The target was the polymerase beta nucleotidyltransferase domain-containing protein from Clostridia.

Target sequence: MKNRPVSQEYLENLRRAWQERARRKKEDMEKLRREALLKASAAAAHLKAKYGAAAVYLFGSLAGGGHFCKSSDIDLLVEGFPPEKSYWRMLVELEEITSPLEVSVVLAEDAVPGLREKARKEGILL

Starting minibinder: PSLKERLEAQNQSLIQQYIRMMKRILRELGKGEISRDYYISLLDTSYAALKKALKERMEAELAAQ

The predicted pose of the binder on its target:
Amino acid sequence: MKNRPVSQEYLENLRRAWQERARRKKEDMEKLRREALLKASAAAAHLKAKYGAAAVYLFGSLAGGGHFCKSSDIDLLVEGFPPEKSYWRMLVELEEITSPLEVSVVLAEDAVPGLREKARKEGILL
Amino acid sequence: PSLKERLEAQNQSLIQQYIRMMKRILRELGKGEISRDYYISLLDTSYAALKKALKERMEAELAAQ
Repeated sequence: MKNRPVSQEYLENLRRAWQERARRKKEDMEKLRREALLKASAAAAHLKAKYGAAAVYLFGSLAGGGHFCKSSDIDLLVEGFPPEKSYWRMLVELEEITSPLEVSVVLAEDAVPGLREKARKEGILL
Repeated sequence: PSLKERLEAQNQSLIQQYIRMMKRILRELGKGEISRDYYISLLDTSYAALKKALKERMEAELAAQ
């Protein structure tokens, strides 16, 4: 009765399947992170070109190399957003650029000094 | 932390809560109940008013020190 003991071929196939699954997961995460960084850069370019933003910093999990997943926000700190321009129209435009990833925009005048300092020091200037 | 620092942190928290809430409502409006352009106009007005009210309240509290 061949089916009672676990065969070495079965164990080898299970190991290969697990290794392939782990490799695909790592590749998927790296691809997601690259796509998120490209979309964050496109969002920053839009902010500078259309809205004249003086600087756009990426902060949060994407900037720090921490845990970033499909449900994570692209977190931007924006310096020099003109008060006469619509924050909400800008946000809608950014969501179209970063879709399906969500974007969160903090204006520098609304940020506490600690967040501004952390974004400038530890974030990525886009 | 100073009184000014505490008030600034409170204002940042309130602004972020407001933004988070209004983003959810804006997404719900994509279902056709209110014009997106009209809602953006309302949000711009209320966002400016909120920030002004929070700043004025902070200034009044600091002046009372």

All structures and changes in binding came from computer prediction, not from laboratory measurement.

## Design 1: Asp44Tyr

The first substitution was Asp44Tyr, in the binder's second helix, where the aspartate rested against the target's Ser86 and hydrogen-bonded to it. This design came out far behind the start in the prediction. It could not be placed reliably on the target, perhaps because a bulky ring was a poor replacement for a short hydrogen-bond acceptor.

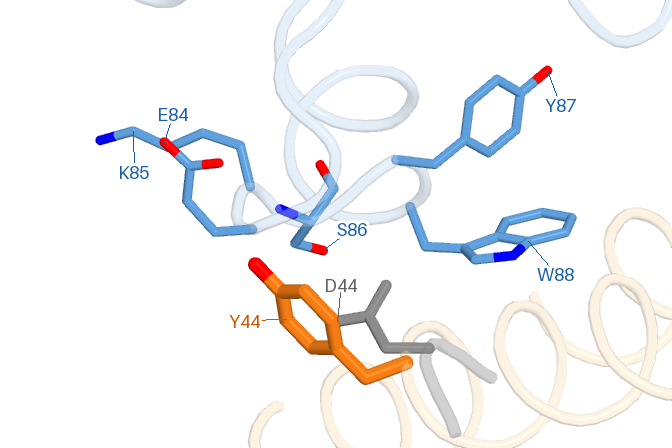
Asp44Tyr overlaid on the earlier pose, with the old side chain gray, the new one orange and target residues, including Ser86, Tyr87 and Trp88, blue. These views use one predicted model apiece and draw its polar contacts as dashes; the text follows the consensus of the predictions, so the two can differ.

## Design 2: Leu43Arg

One position earlier, Leu43Arg replaced a binder leucine that lay against the target's Trp88. The calculation strongly disfavored it relative to the start. No dependable complex emerged, plausibly because a charged group was costly to bury where leucine had covered the indole ring.

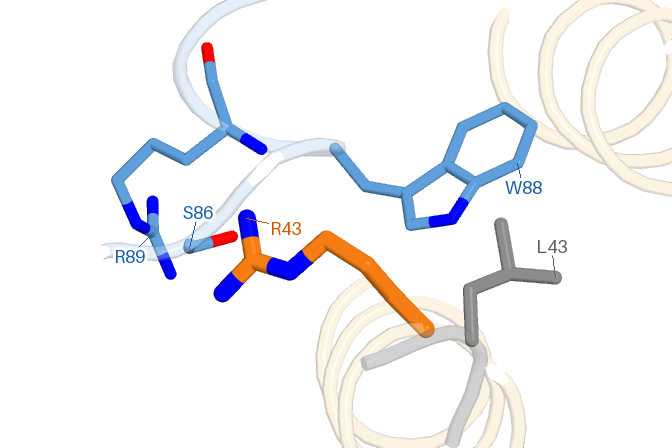
Leu43Arg overlaid on the earlier pose, near target Ser86, Trp88 and Arg89.

## Design 3: Arg36Tyr and Asp44Leu

Next came a pair, Arg36Tyr and Asp44Leu. The arginine only grazed the target's Val92, while the aspartate bonded to its Ser86. In the prediction, the pair fell far behind the start, and the binder's position became uncertain. Leucine's inability to make that hydrogen bond was a likely cause, though neither substitution was tested alone.

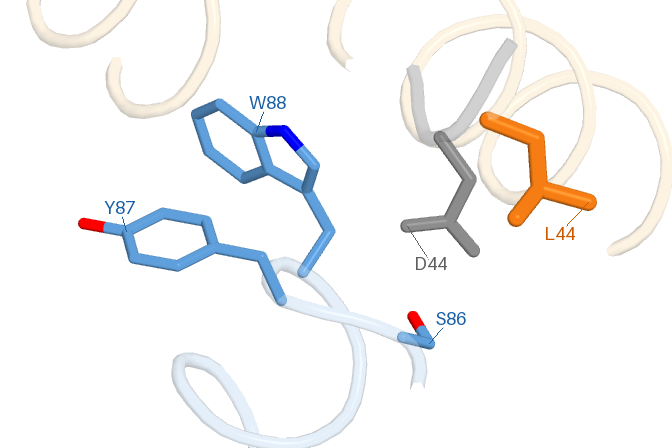
Asp44Leu superimposed on the earlier pose, beside target Ser86, Tyr87 and Trp88.

## Design 4: Glu8Ile and Leu43Tyr

Glu8Ile changed a first-helix residue that brushed the target's Val112 and Pro113, and Leu43Tyr changed the leucine against target Trp88. The calculation disfavored this design compared with the start. Yet Ile8 packed against Val112, and Tyr43 kept the Trp88 contact and made a backbone hydrogen bond to it. These contacts did not explain the setback.

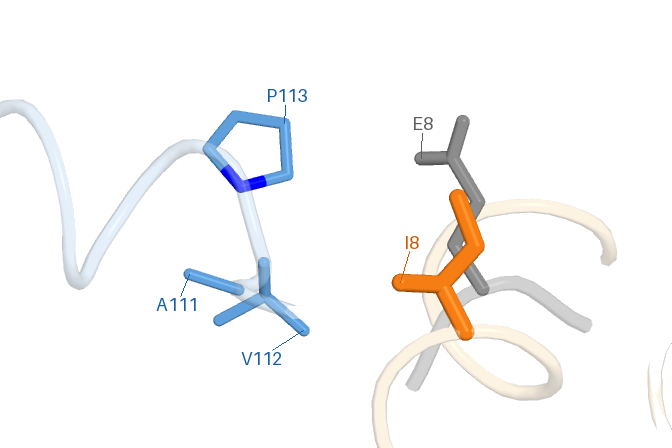
Glu8Ile with target Ala111, Val112 and Pro113.

## Design 5: Tyr18Phe and Asp44His

Tyr18Phe took the hydroxyl off a first-helix ring touching target Trp88, while Asp44His replaced the partner of target Ser86. Together they came out far behind the start in the prediction, with no trustworthy arrangement of the two chains. The earlier results cast suspicion on position 44, but the missing hydroxyl could also have mattered.

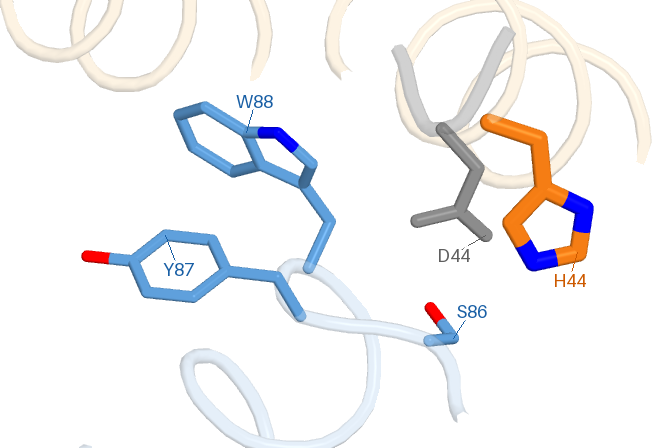
Asp44His laid onto the earlier pose, with target Ser86, Tyr87 and Trp88.

## Design 6: Lys51Ala

Farther along the second helix, Lys51Ala cut back a lysine that formed salt bridges with the target's Glu109 and Asp110. Against the start, it was heavily disfavored by the calculation. The binder had no well-defined placement, which suggested that a long, positive side chain helped hold it against this acidic patch.

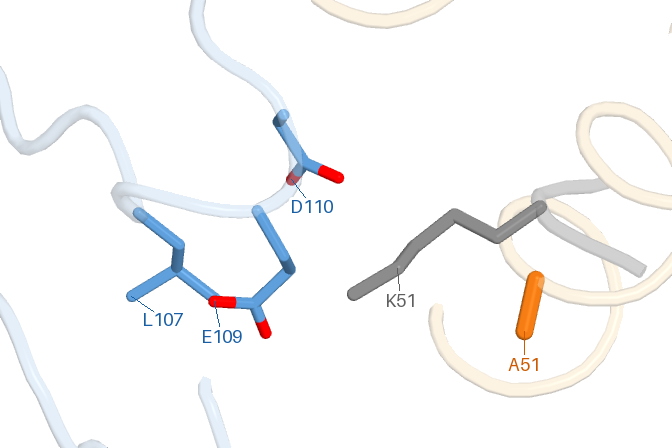
Lys51Ala overlaid on the earlier pose, near target Leu107, Glu109 and Asp110.

## Design 7: Asp44Gln

Asp44Gln offered the target's Ser86 a longer, neutral amide in place of the carboxylate it had bonded to. The prediction put this design far behind the start and gave no reliable complex. Polarity alone was apparently insufficient here, so aspartate's short reach, its charge or both probably mattered.

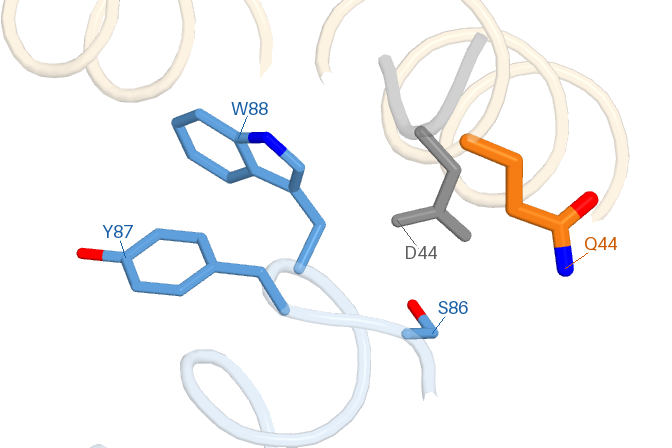
Asp44Gln superimposed on the earlier pose, with target Ser86, Tyr87 and Trp88.

## Design 8: Gln12Phe

Back on the first helix, Gln12Phe replaced a glutamine that lay against the target's Ala111 and Val112 and hydrogen-bonded to the Val112 backbone. It came out far ahead of the start in the prediction and became the best design so far, so Phe12 was carried forward.

The ring nestled against target Val106, Val112 and Leu115. Covering these hydrophobic side chains probably more than repaid the lost hydrogen bond. Elsewhere, binder Lys23 lost its contact with target Trp88, and binder Lys51 its salt bridge to target Glu109.

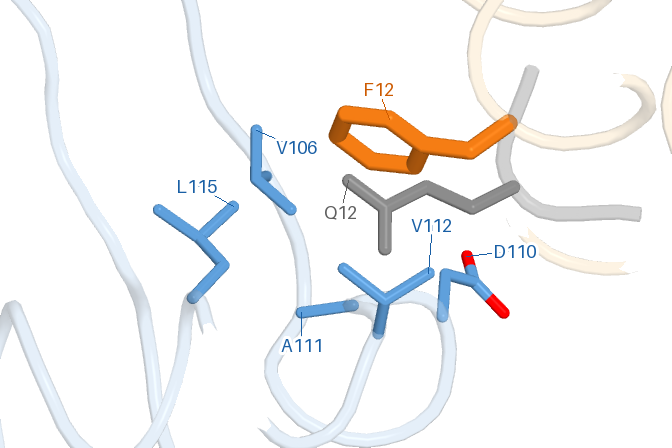
Gln12Phe among target Val106, Ala111, Val112 and Leu115.

## Design 9: Tyr47Val

On that new background, Tyr47Val removed a second-helix ring that leaned on the target's Tyr87 and Trp88. The calculation strongly disfavored it against the best design so far. No convincing docked structure remained, and the short valine likely could not reach across those aromatic residues.

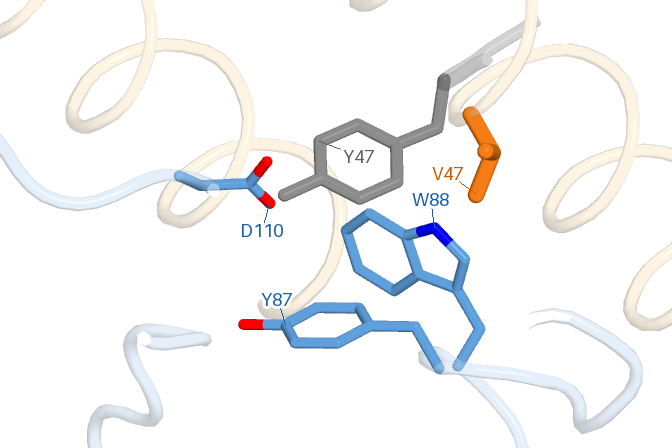
Tyr47Val laid onto the earlier pose, near target Tyr87, Trp88 and Asp110.

## Design 10: Arg27His and Tyr47Ile

Tyr47Ile replaced the same ring, and Arg27His replaced a first-helix arginine salt-bridged to the target's Glu95 and Glu102. This pair landed far behind the best design so far in the prediction, without a credible binding position. Losing the aromatic packing again seemed a reasonable explanation, although the arginine's share could not be separated out.

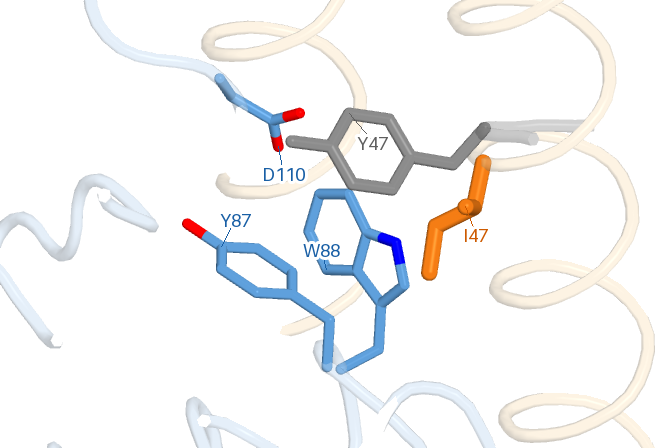
Tyr47Ile overlaid on the earlier pose, with target Tyr87, Trp88 and Asp110.

## Design 11: Tyr18Trp and Leu43Tyr

Tyr18Trp and Leu43Tyr each enlarged a binder residue touching the target's Trp88. The prediction placed the result about level with the best design so far, and neither was kept. Both new rings still met Trp88, binder Lys23 regained contact with it, and binder Asp44 added hydrogen bonds to the backbone of target Tyr87 and Trp88. There seemed to be room for larger rings, but the extra contacts brought no clear advantage.

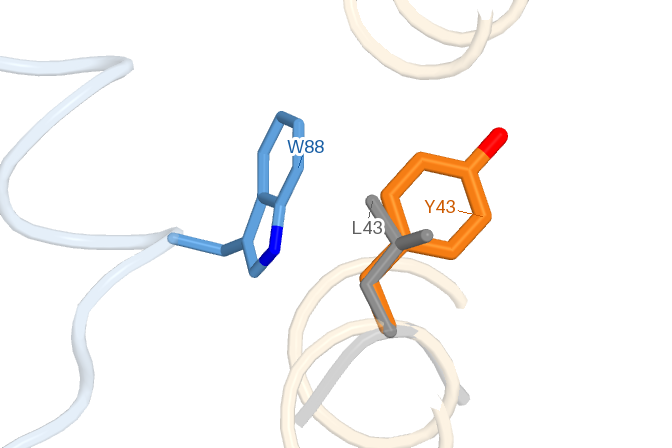
Leu43Tyr beside target Trp88.

## Design 12: Glu8Gln

Glu8Gln neutralized the binder glutamate that skimmed the target's Val112 and Pro113. The calculation neither favored nor disfavored it, so the best design so far stood. Glutamine made the same glancing contacts, suggesting that the charge at this peripheral position counted for little.

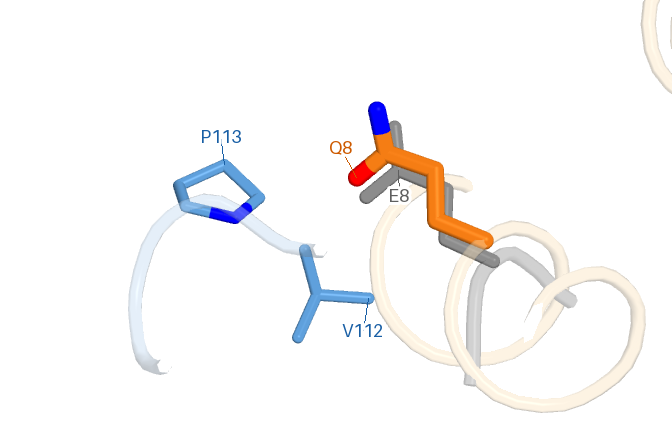
Glu8Gln next to target Val112 and Pro113.

## Design 13: Phe12Tyr

Phe12Tyr added a hydroxyl to the binder ring seated against target Val106, Val112 and Leu115. It came out roughly even with the best design so far in the prediction, and phenylalanine stayed. Tyrosine held on to Val112 and Leu115 while trading Val106 for Ala111, so the shared aromatic ring appeared to be the useful feature.

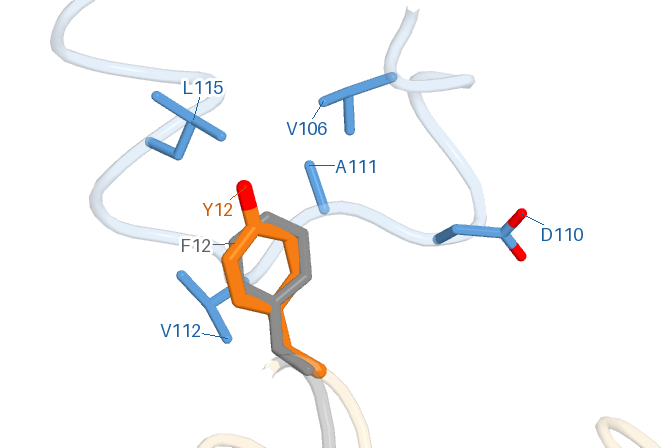
Phe12Tyr among target Val106, Ala111, Val112 and Leu115.

## Design 14: Leu43Val

Leu43Val shortened the binder leucine on target Trp88 while keeping it hydrophobic. Relative to the best design so far, the calculation disfavored it by a wide margin, and the binding geometry was unresolved. Valine may have fallen short of a ring that leucine and tyrosine both reached, or its branching near the backbone may have suited the helix poorly.

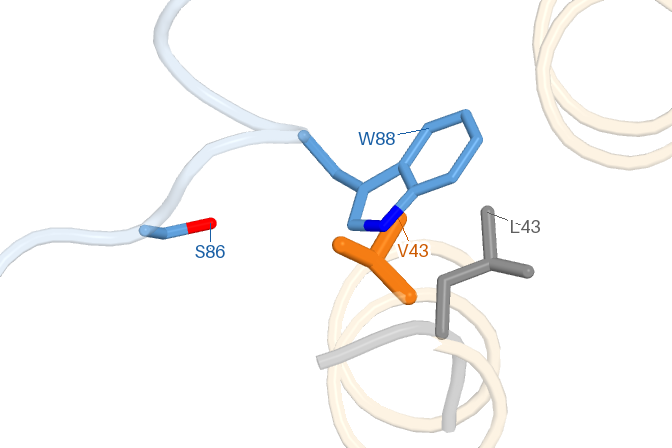
Leu43Val superimposed on the earlier pose, near target Ser86 and Trp88.

## Design 15: Asp44Asn and Met58Ala

Asp44Asn gave target Ser86 a neutral partner of nearly the same shape, and Met58Ala trimmed a second-helix residue with no consistent target contact. The design finished far behind the best design so far in the prediction and could not be docked with any certainty. That hinted at a need for aspartate's charge, although Met58Ala might have affected the binder's own fold.

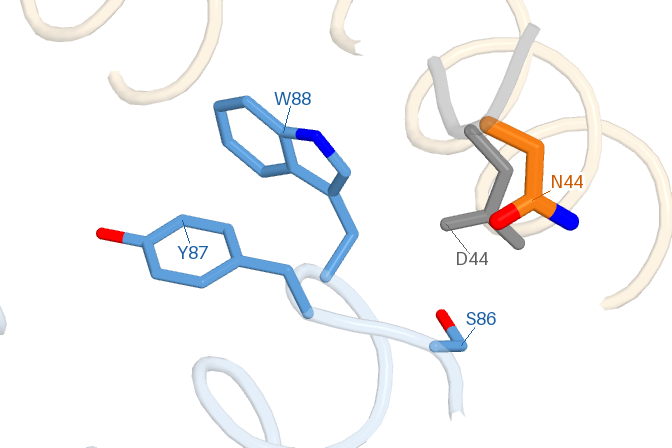
Asp44Asn laid onto the earlier pose, beside target Ser86, Tyr87 and Trp88.

## Design 16: Tyr47Trp

Tyr47Trp enlarged the binder ring lying against the target's Tyr87 and Trp88. The calculation favored it over the best design so far, and it was carried forward with Phe12.

Tryptophan kept the same partners, and its broader surface may have covered them better. Meanwhile, binder Lys31 gained a salt bridge to target Glu96 and binder Ile40 lost contact with target Trp88, so a small shift in seating could also have contributed.

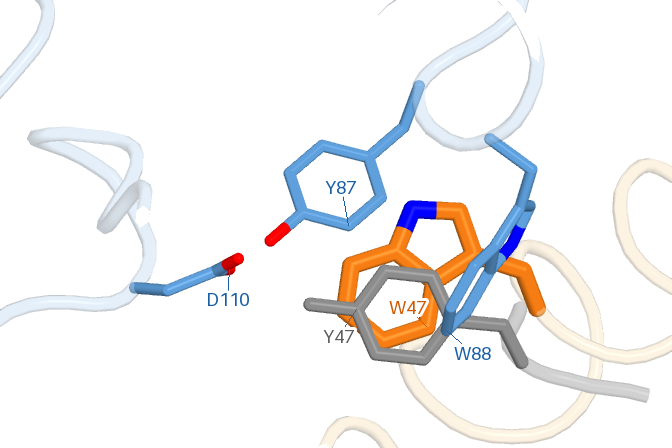
Tyr47Trp with target Tyr87, Trp88 and Asp110.

## Design 17: Met22Gly and Trp47Phe

Met22Gly removed a first-helix side chain resting on target Trp88, and Trp47Phe shrank the ring against target Tyr87 and Trp88. The pair came out ahead of the best design so far in the prediction, and both substitutions were kept.

Phe47 retained those aromatic partners, while Gly22 scarcely reached Trp88. Binder Ile40 regained its Trp88 contact, but salt bridges disappeared between binder Lys23 and Arg27 and target Glu95, and between binder Lys31 and target Glu96. Less bulk may have let the helices settle around Trp88, though neither substitution could be credited alone.

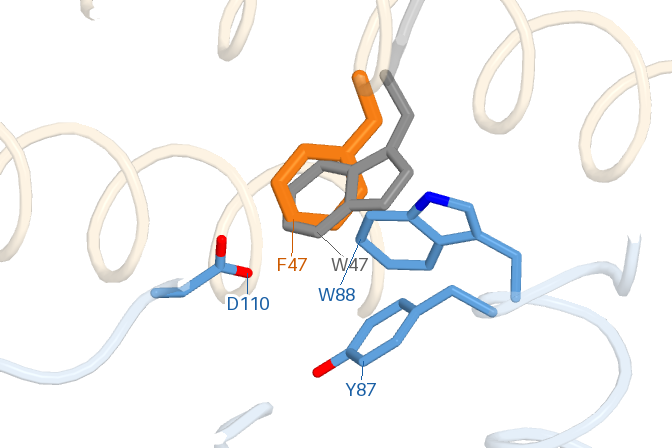
Trp47Phe beside target Tyr87, Trp88 and Asp110.

## What the predictions favored

Design 17 was the best overall and came out far ahead of the start in the prediction. It differed from the start by Gln12Phe, Met22Gly and Tyr47Phe.

Final sequence: PSLKERLEAQNFSLIQQYIRMGKRILRELGKGEISRDYYISLLDTSFAALKKALKERMEAELAAQ

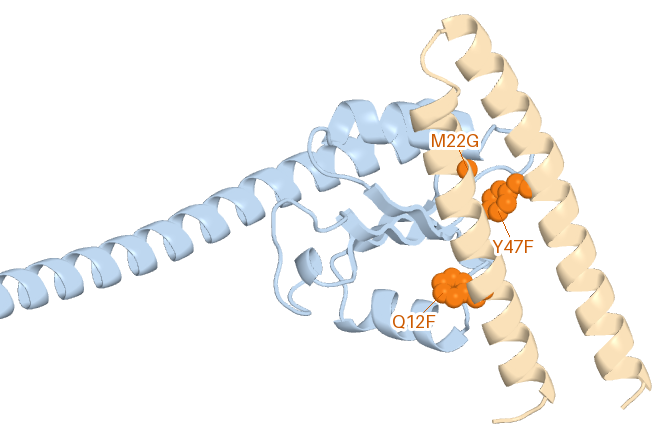
The whole final complex, with the target pale blue, the binder pale orange and side chains that differ from the start as orange spheres.

So what did this target want from a binder? The predictions favored hydrophobic cover for two patches. Target Val106, Val112 and Leu115 called for an aromatic ring at binder position 12, with phenylalanine and tyrosine about equal. Target Tyr87 and Trp88 called for another at position 47, where tryptophan surpassed tyrosine and phenylalanine did best in company with Gly22. Position 43 suited leucine, with tyrosine tolerated in one of two pairings. Binder Tyr18, Ile19 and Ile40 completed the modelled packing around Trp88.

Around this core, the predictions favored keeping binder Asp44 at target Ser86 and binder Lys51 at target Asp110. Binder Asp37 also paired with target Arg89, and binder Lys23 bonded to the backbone of target Val103, though neither was varied. The changes to avoid, by these calculations, were replacing Asp44, cutting back Lys51, putting arginine or valine at position 43, and exchanging the ring at position 47 for a small, branched side chain.